Target: Double Cache domain-containing protein from Desulfobacca acetoxidans (the sequence may be one domain of it): MRSPSSKEYLGILVIVLMALAWGPGCQQKKPPLSAKGVAFTKEVQAVINRIGPPLAGPVSRKDAPAVRKALVKAFSVCADACAGMFYHVFILDQEGILTAFYPPAEVEALQFSNYAAVKKAFAEKKPNQSILYLPDGTPTYIIYVPLIDNKRVAGILALGFEGNQVREKRGVGEQEFLSLEFQAPVLKTPKSG

Starting binder, a 63-residue minibinder and the first template: RERAREILEAFEIIIFQYLIAYIRAARRSGGSGSRAVRRLRRVLRRLYRAYRRLVEFVRREEQ

Backbone model:
């Protein structure tokens, strides 16, 4: 029987459609950012800075009820701010396992650690993005935002947008979306008094 | 074996694709009552059952 020992490194990446979608290992020149891309980046960054800090503590403590409560609020903030382009929000734990999702749905503890954008978010401690194509080919834009606690990535806050709506309402296509630069939210010390 | 692991990971991607499709359908219909939403929820439940069996199979193979 042929043993796929060298395929143990690459076998999953070769078969996984995500590897094709992300183009791992190739350095490509970034396209120039449009004024619309800059504006979209600022809009989404403001939302990240509002919703990320309240999630970092609960995620770091693995406090599932508190995470769910904060996630509902994060979804509401994103839905209001993003003009109907926003789909969903979810949390990955320190191992890249799905632990919370909103809007309500039956979910399993799916593993995301092999997604290139998730690996980069953990390694670089910076937001990274990908595009997930639905079974009918509809693009979903996803931003994986690392939640930093004590200089460690405690988990990932993931934001999902309807890609066709982002293109139509903000003028940001798939290639430009993948080139945008976002920053991780900074955990703020609570005010006393 | 590693082939079971590869299948497991592909299954995880497929499940997530259908989860997002379910969310999209629910939002477009204004709720959970449409035929498309009910069909996608049923598909997801079948995928989750198959996924759980595959996870258990992989766990047994790793002993």

Every structure and outcome below is a prediction model's view of the interface; nothing was measured at the bench.

## Mutant 1: E12R

The change was E12R, in the binder's first helix. In the template, E12 lay against the target's L110 and Q111.

Computed binding went down sharply, so the template was kept. R12 still met Q111 but lost L110, and two contacts from the binder's second helix disappeared: Y48's H-bond to the backbone of E106 and R52's salt bridge with E108. A likely reason is that the longer, charged R12 was a poor neighbor for apolar L110.

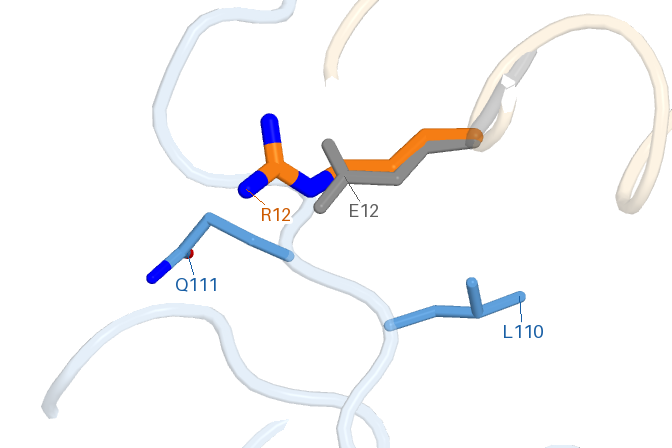
E12R, with the old side chain in gray, the new one in orange and the target's L110 and Q111 in blue. The close-ups each come from a single predicted structure, whose polar contacts are dashed; the discussion ignores those that don't recur across predictions.

## Mutant 2: E12Y

The same binder position was changed to an aromatic residue, E12Y. The residue replaced was again E12, resting on the target's L110 and Q111.

Computed binding fell steeply, and the template did not change. The model could not settle on a placement for this mutant, so there were no new contacts to read. Y12 is much bulkier than E12, and crowding is a plausible cause.

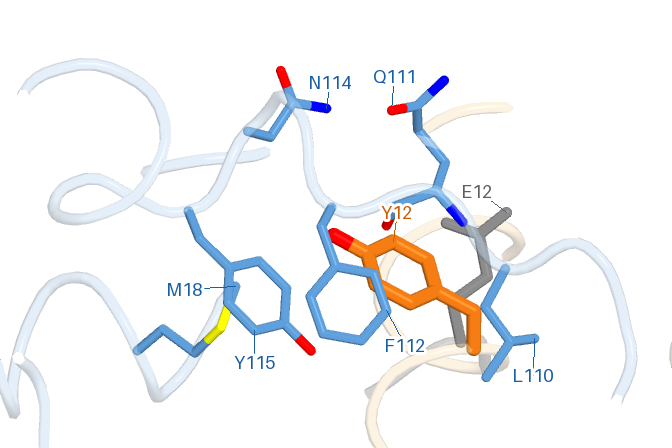
E12Y laid onto the earlier design's pose, with the target's L110, Q111, F112 and neighboring residues.

## Mutant 3: E6T

This change, E6T, sat nearer the start of the binder's first helix. E6 had no lasting contact with the target.

Computed binding went down, by a plain rather than a large margin, and the template stood. T6 made no lasting contact either. The change swapped a charged side chain for a smaller, neutral one, but the contacts do not explain the drop.

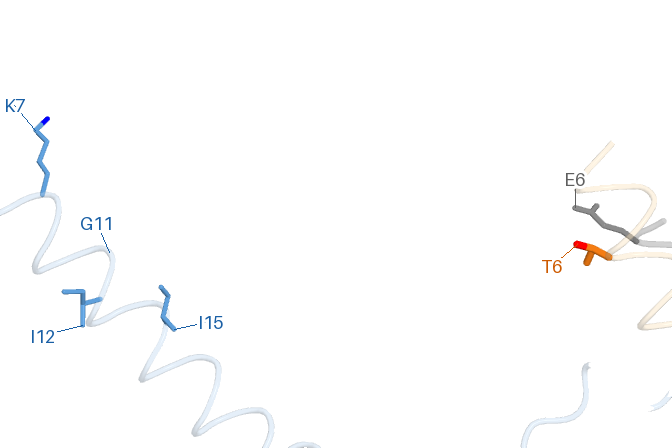
E6T, with the target's K7, G11, I12 and I15.

## Mutant 4: F16H

F16, in the middle of the binder's first helix, was changed to H. In the template it sat among apolar target residues: F90, F101, L110, F112 and L132.

Computed binding went down plainly, leaving the template in place. The binder shifted in its predicted pose. H16 kept F90, F112 and L132 and gained packing and an H-bond with the target's Y144, but lost F101 and L110. Nearby, Q17 let go of L132 and P135, while E9 exchanged its H-bond to N114 for one to the backbone of A116. The likely problem was a more polar ring in a largely apolar pocket.

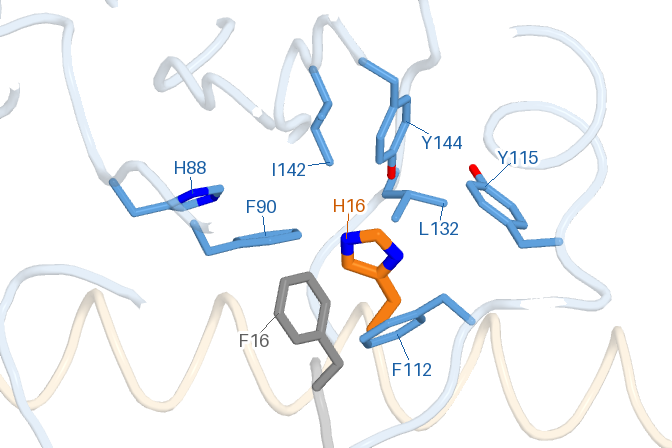
F16H, with the target's F90, F112, L132, Y144 and nearby residues.

## Mutant 5: E12A

The change was E12A, which cut the side chain back to a single methyl group. E12 still touched L110 and Q111 of the target in the template.

Computed binding went up, and E12A was carried forward into a new template. A12 rested on L110 alone. Elsewhere, the binder's I13 gained F112 and Y51 gained an H-bond to the backbone of Q111, while E9 lost its H-bond to N114 and Q17 lost its packing on L132 and P135. A small, uncharged side chain probably suits the space beside L110 better than E, R or Y.

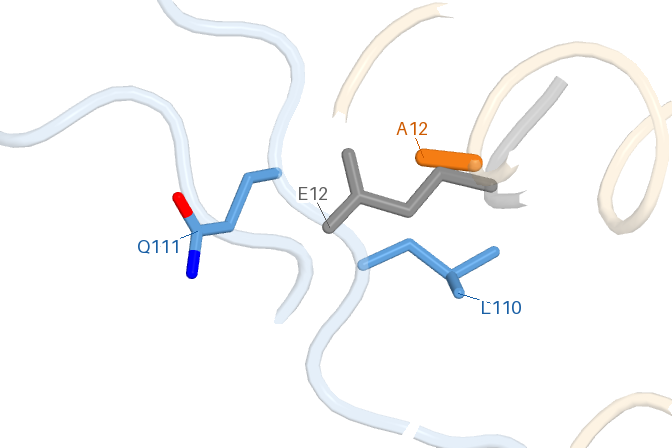
E12A, with the target's L110 and Q111.

## Mutant 6: L19I

L19, also in the first helix, was changed to I, an apolar residue of the same size but different shape. L19 packed against the target's F101 and V107.

Computed binding went down sharply; the template with A12 remained. I19 touched the same two residues. F16 lost L110, and Y48 gained an H-bond to the backbone of E108. The side chain's altered shape may matter here, but the contacts do not account for so large a fall.

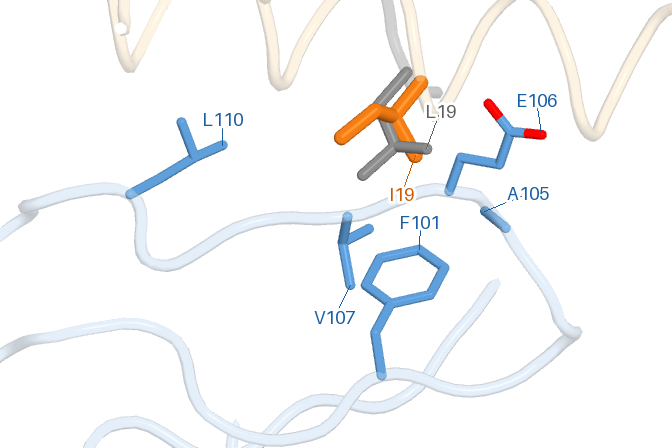
L19I, with the target's F101, V107, L110 and nearby residues.

## Mutant 7: Y51F

In the binder's second helix, Y51 was changed to F, which removes only the hydroxyl group. Y51 packed on the target's L110 and made an H-bond to the backbone of Q111.

Computed binding dropped a long way, and the template held. The model gave no firm placement for the mutant, so its contacts cannot be compared. F51 cannot make the H-bond that Y51 made through its hydroxyl, and that loss is the likeliest reason.

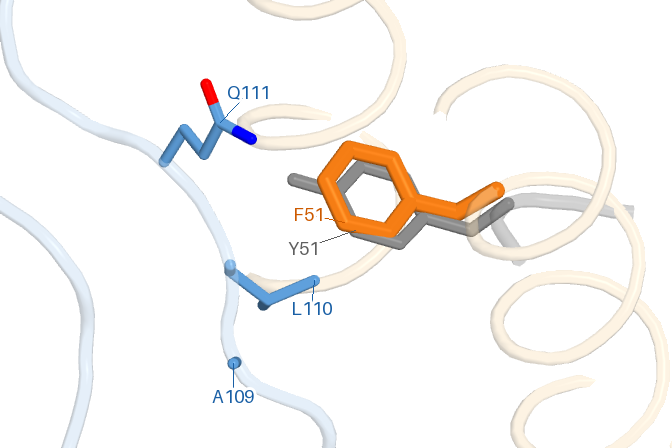
Y51F laid onto the earlier design's pose, with the target's A109, L110 and Q111.

## Mutant 8: Q17I

Q17 of the first helix was changed to I. Q17 lay against the target's Y133 and made an H-bond to its backbone.

Computed binding went down plainly, so Q17 stayed in the template. I17 packed on L134 and P135 instead, with no H-bond. The extra apolar contact probably did not make up for the lost polar one.

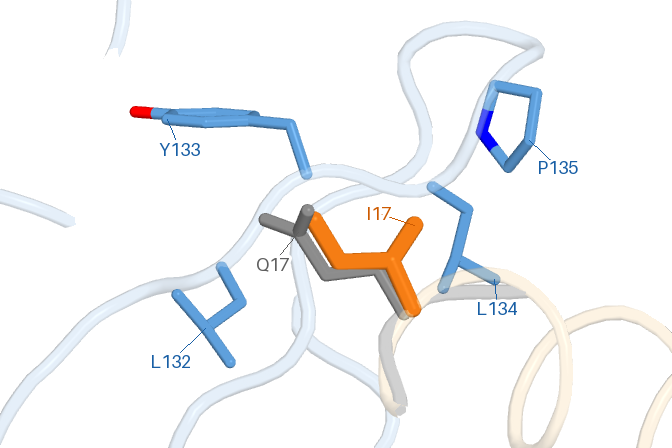
Q17I, with the target's L132, Y133, L134 and P135.

## Mutant 9: E9Y

The change was E9Y, one turn before position 12 or so on the first helix. E9 packed on the target's Q111 and N114, and made H-bonds to S113 and to the backbone of S113 and N114.

Computed binding went down sharply, and the template was retained. No trustworthy pose came out, so Y9's contacts are unknown. Y9 is bulkier and has no negative charge; it probably could not replace E9's group of H-bonds.

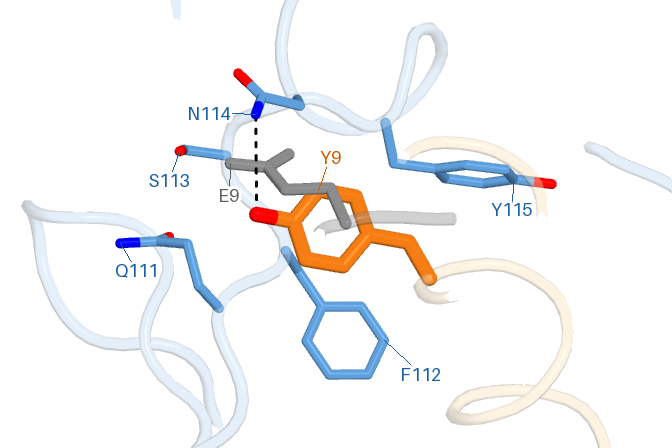
E9Y, with the target's Q111, F112, S113, N114 and Y115.

## Mutant 10: L19F

Position 19 was changed again, this time from L to the larger, aromatic F. L19 packed on the target's F101 and V107.

Computed binding went down, plainly but not drastically, and L19 was kept. F19 held both contacts and added A105. F16 also gained L98, and the binder's I7 and I14 reached the target's V16 and I15. Against that, I23 lost P103, R45 lost its salt bridge with E106, and Y48 lost its H-bond to the backbone of E106. The bulkier ring may have disturbed these neighboring contacts.

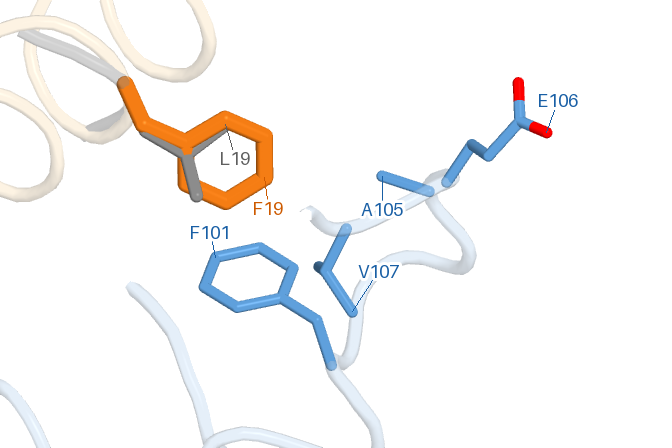
L19F, with the target's F101, A105, E106 and V107.

## Mutant 11: E9L

E9 was changed to L, an apolar residue. The template's E9 had packing on Q111 and N114 of the target and H-bonds around S113 and N114.

Computed binding fell far, so the template kept E9. Once more the model reached no dependable pose. L9 has no polar group in its side chain and cannot form the H-bonds that E9 made, which is the likely reason.

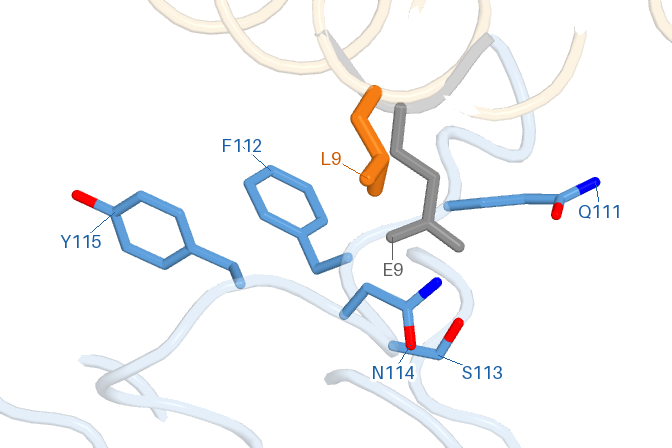
E9L laid onto the earlier design's pose, with the target's Q111, F112, S113, N114 and Y115.

## Mutant 12: L8Y

Next to E9, L8 was changed to Y. L8 made only slight contact with the target's Q111.

Computed binding went down plainly, and the template was unaltered. Y8 packed more fully on Q111, and E9 gained an H-bond to N114. Both look like gains, so the contacts do not explain the loss.

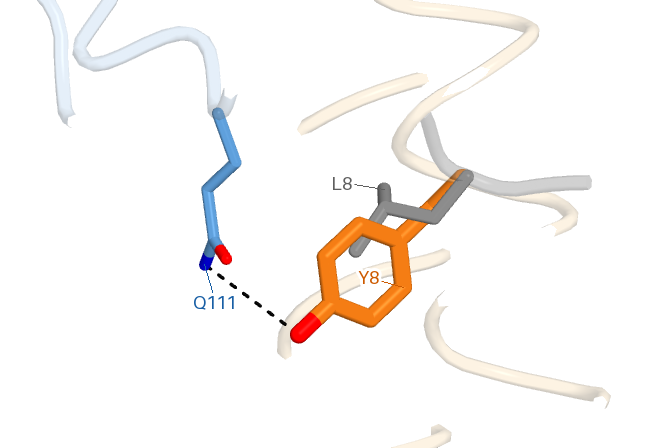
L8Y, with the target's Q111.

## Mutant 13: Y48E

In the second helix, Y48 was changed to E. Y48 packed on E106, V107 and E108 of the target and made an H-bond to the backbone of E106.

Computed binding went down sharply; Y48 remained in the template. The pose shifted, and E48 touched L110 instead. E9 gained an H-bond to the backbone of A116, but F16 lost F101 and I13 lost F112. A negative side chain near the target's E106 and E108 would be expected to be repelled, which fits the loss of that contact.

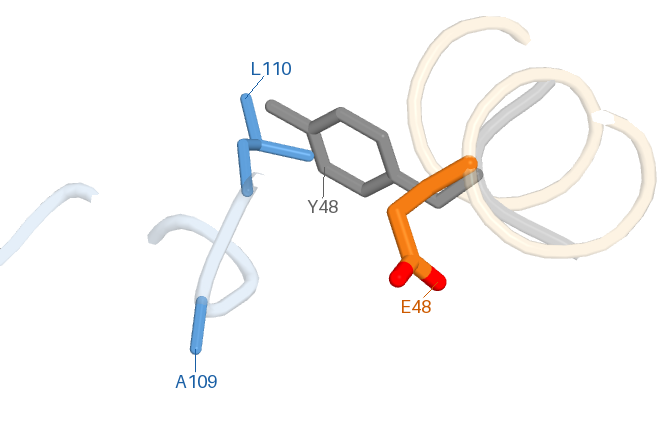
Y48E, with the target's A109 and L110.

## Mutant 14: R52H

R52, also in the second helix, was changed to H. R52 packed on the target's E108 and formed a salt bridge with it.

Computed binding went down by a large margin, and the template was not replaced. H52 kept no lasting contact with the target. H is shorter than R and usually carries little positive charge, so it probably could not maintain the pairing with E108.

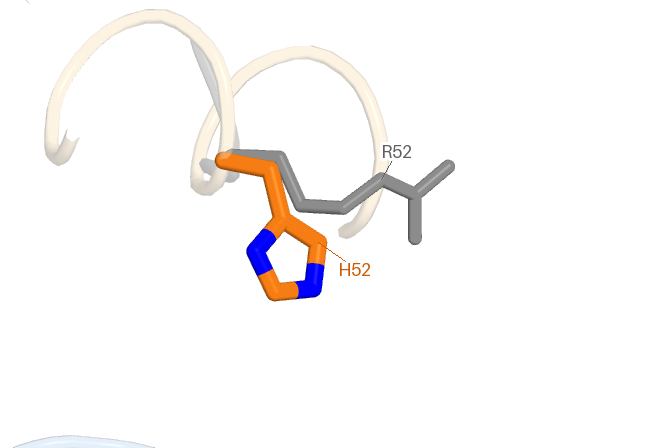
R52H, where no target residue is close enough to be drawn.

## Mutant 15: F16L

Position 16 was changed once more, from F to L. F16 touched the target's H88, F90, F101, L110, F112 and L132.

Computed binding went up, and F16L joined E12A in the template. L16 kept F90, F112 and L132 but gave up the other three. Around it, A12 gained F112, Q17 gained L132 and I20 gained T140, while L19 lost V107 and I20 lost F101. The smaller side chain stays apolar, as the pocket seems to require, and may let its neighbors settle closer.

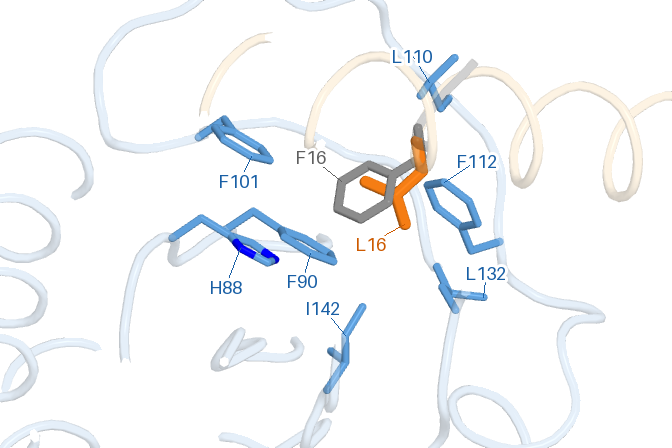
F16L, with the target's F90, F101, L110, F112, L132 and nearby residues.

## Mutant 16: R1M

The last change was R1M, in the loop at the binder's start. R1 had no lasting contact with the target.

Computed binding was essentially unchanged, and R1 was kept. M1 made no lasting contact either, which fits a position away from the interface.

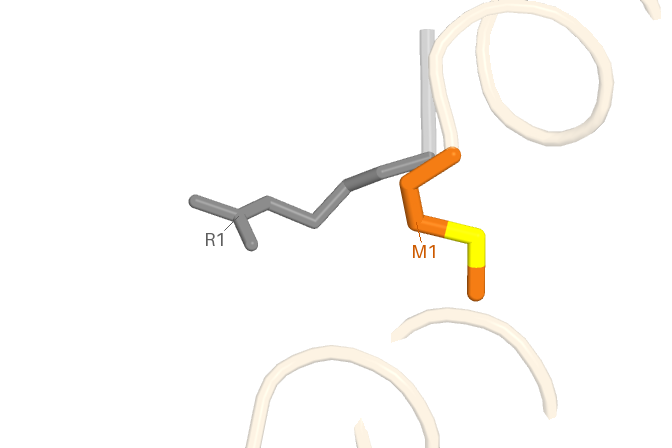
R1M, where no target residue is close enough to be drawn.

## The final template

The best design carries E12A and F16L, and its computed binding is far above the start: RERAREILEAFAIIILQYLIAYIRAARRSGGSGSRAVRRLRRVLRRLYRAYRRLVEFVRREEQ

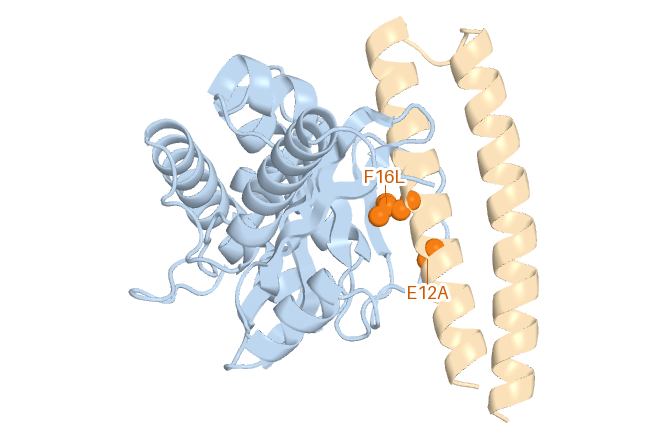
The whole final complex, with the target in pale blue, the binder in pale orange and the changed side chains as orange spheres.

## What this target wants from a binder

The predictions favor a first helix that lays apolar side chains against the target's F90, F101, F112 and L132. Position 16 should be apolar, with L preferred to F and H disfavored. Position 12, beside L110 and F112, wants something small such as A; R and Y both did badly. Position 19 favors L over both I and F, though the contacts leave the reason uncertain.

Polar contacts at the edges matter too. E9 should stay, since neither Y nor L could replace it near S113, N114 and Y115. Q17 is preferred to I, probably for its H-bond to the backbone of Y133.

On the second helix, Y51 needs its hydroxyl, Y48 suits the stretch from E106 to E108, and R52 pairs with E108. Negative charge facing that acidic stretch is best avoided. R24, close to D136 and E162, and R45, close to E106, appear to follow the same charge logic, but neither was changed.

E6 and L8 are better left alone, for reasons the contacts do not show. Position 1 appears free to vary, at least between R and M.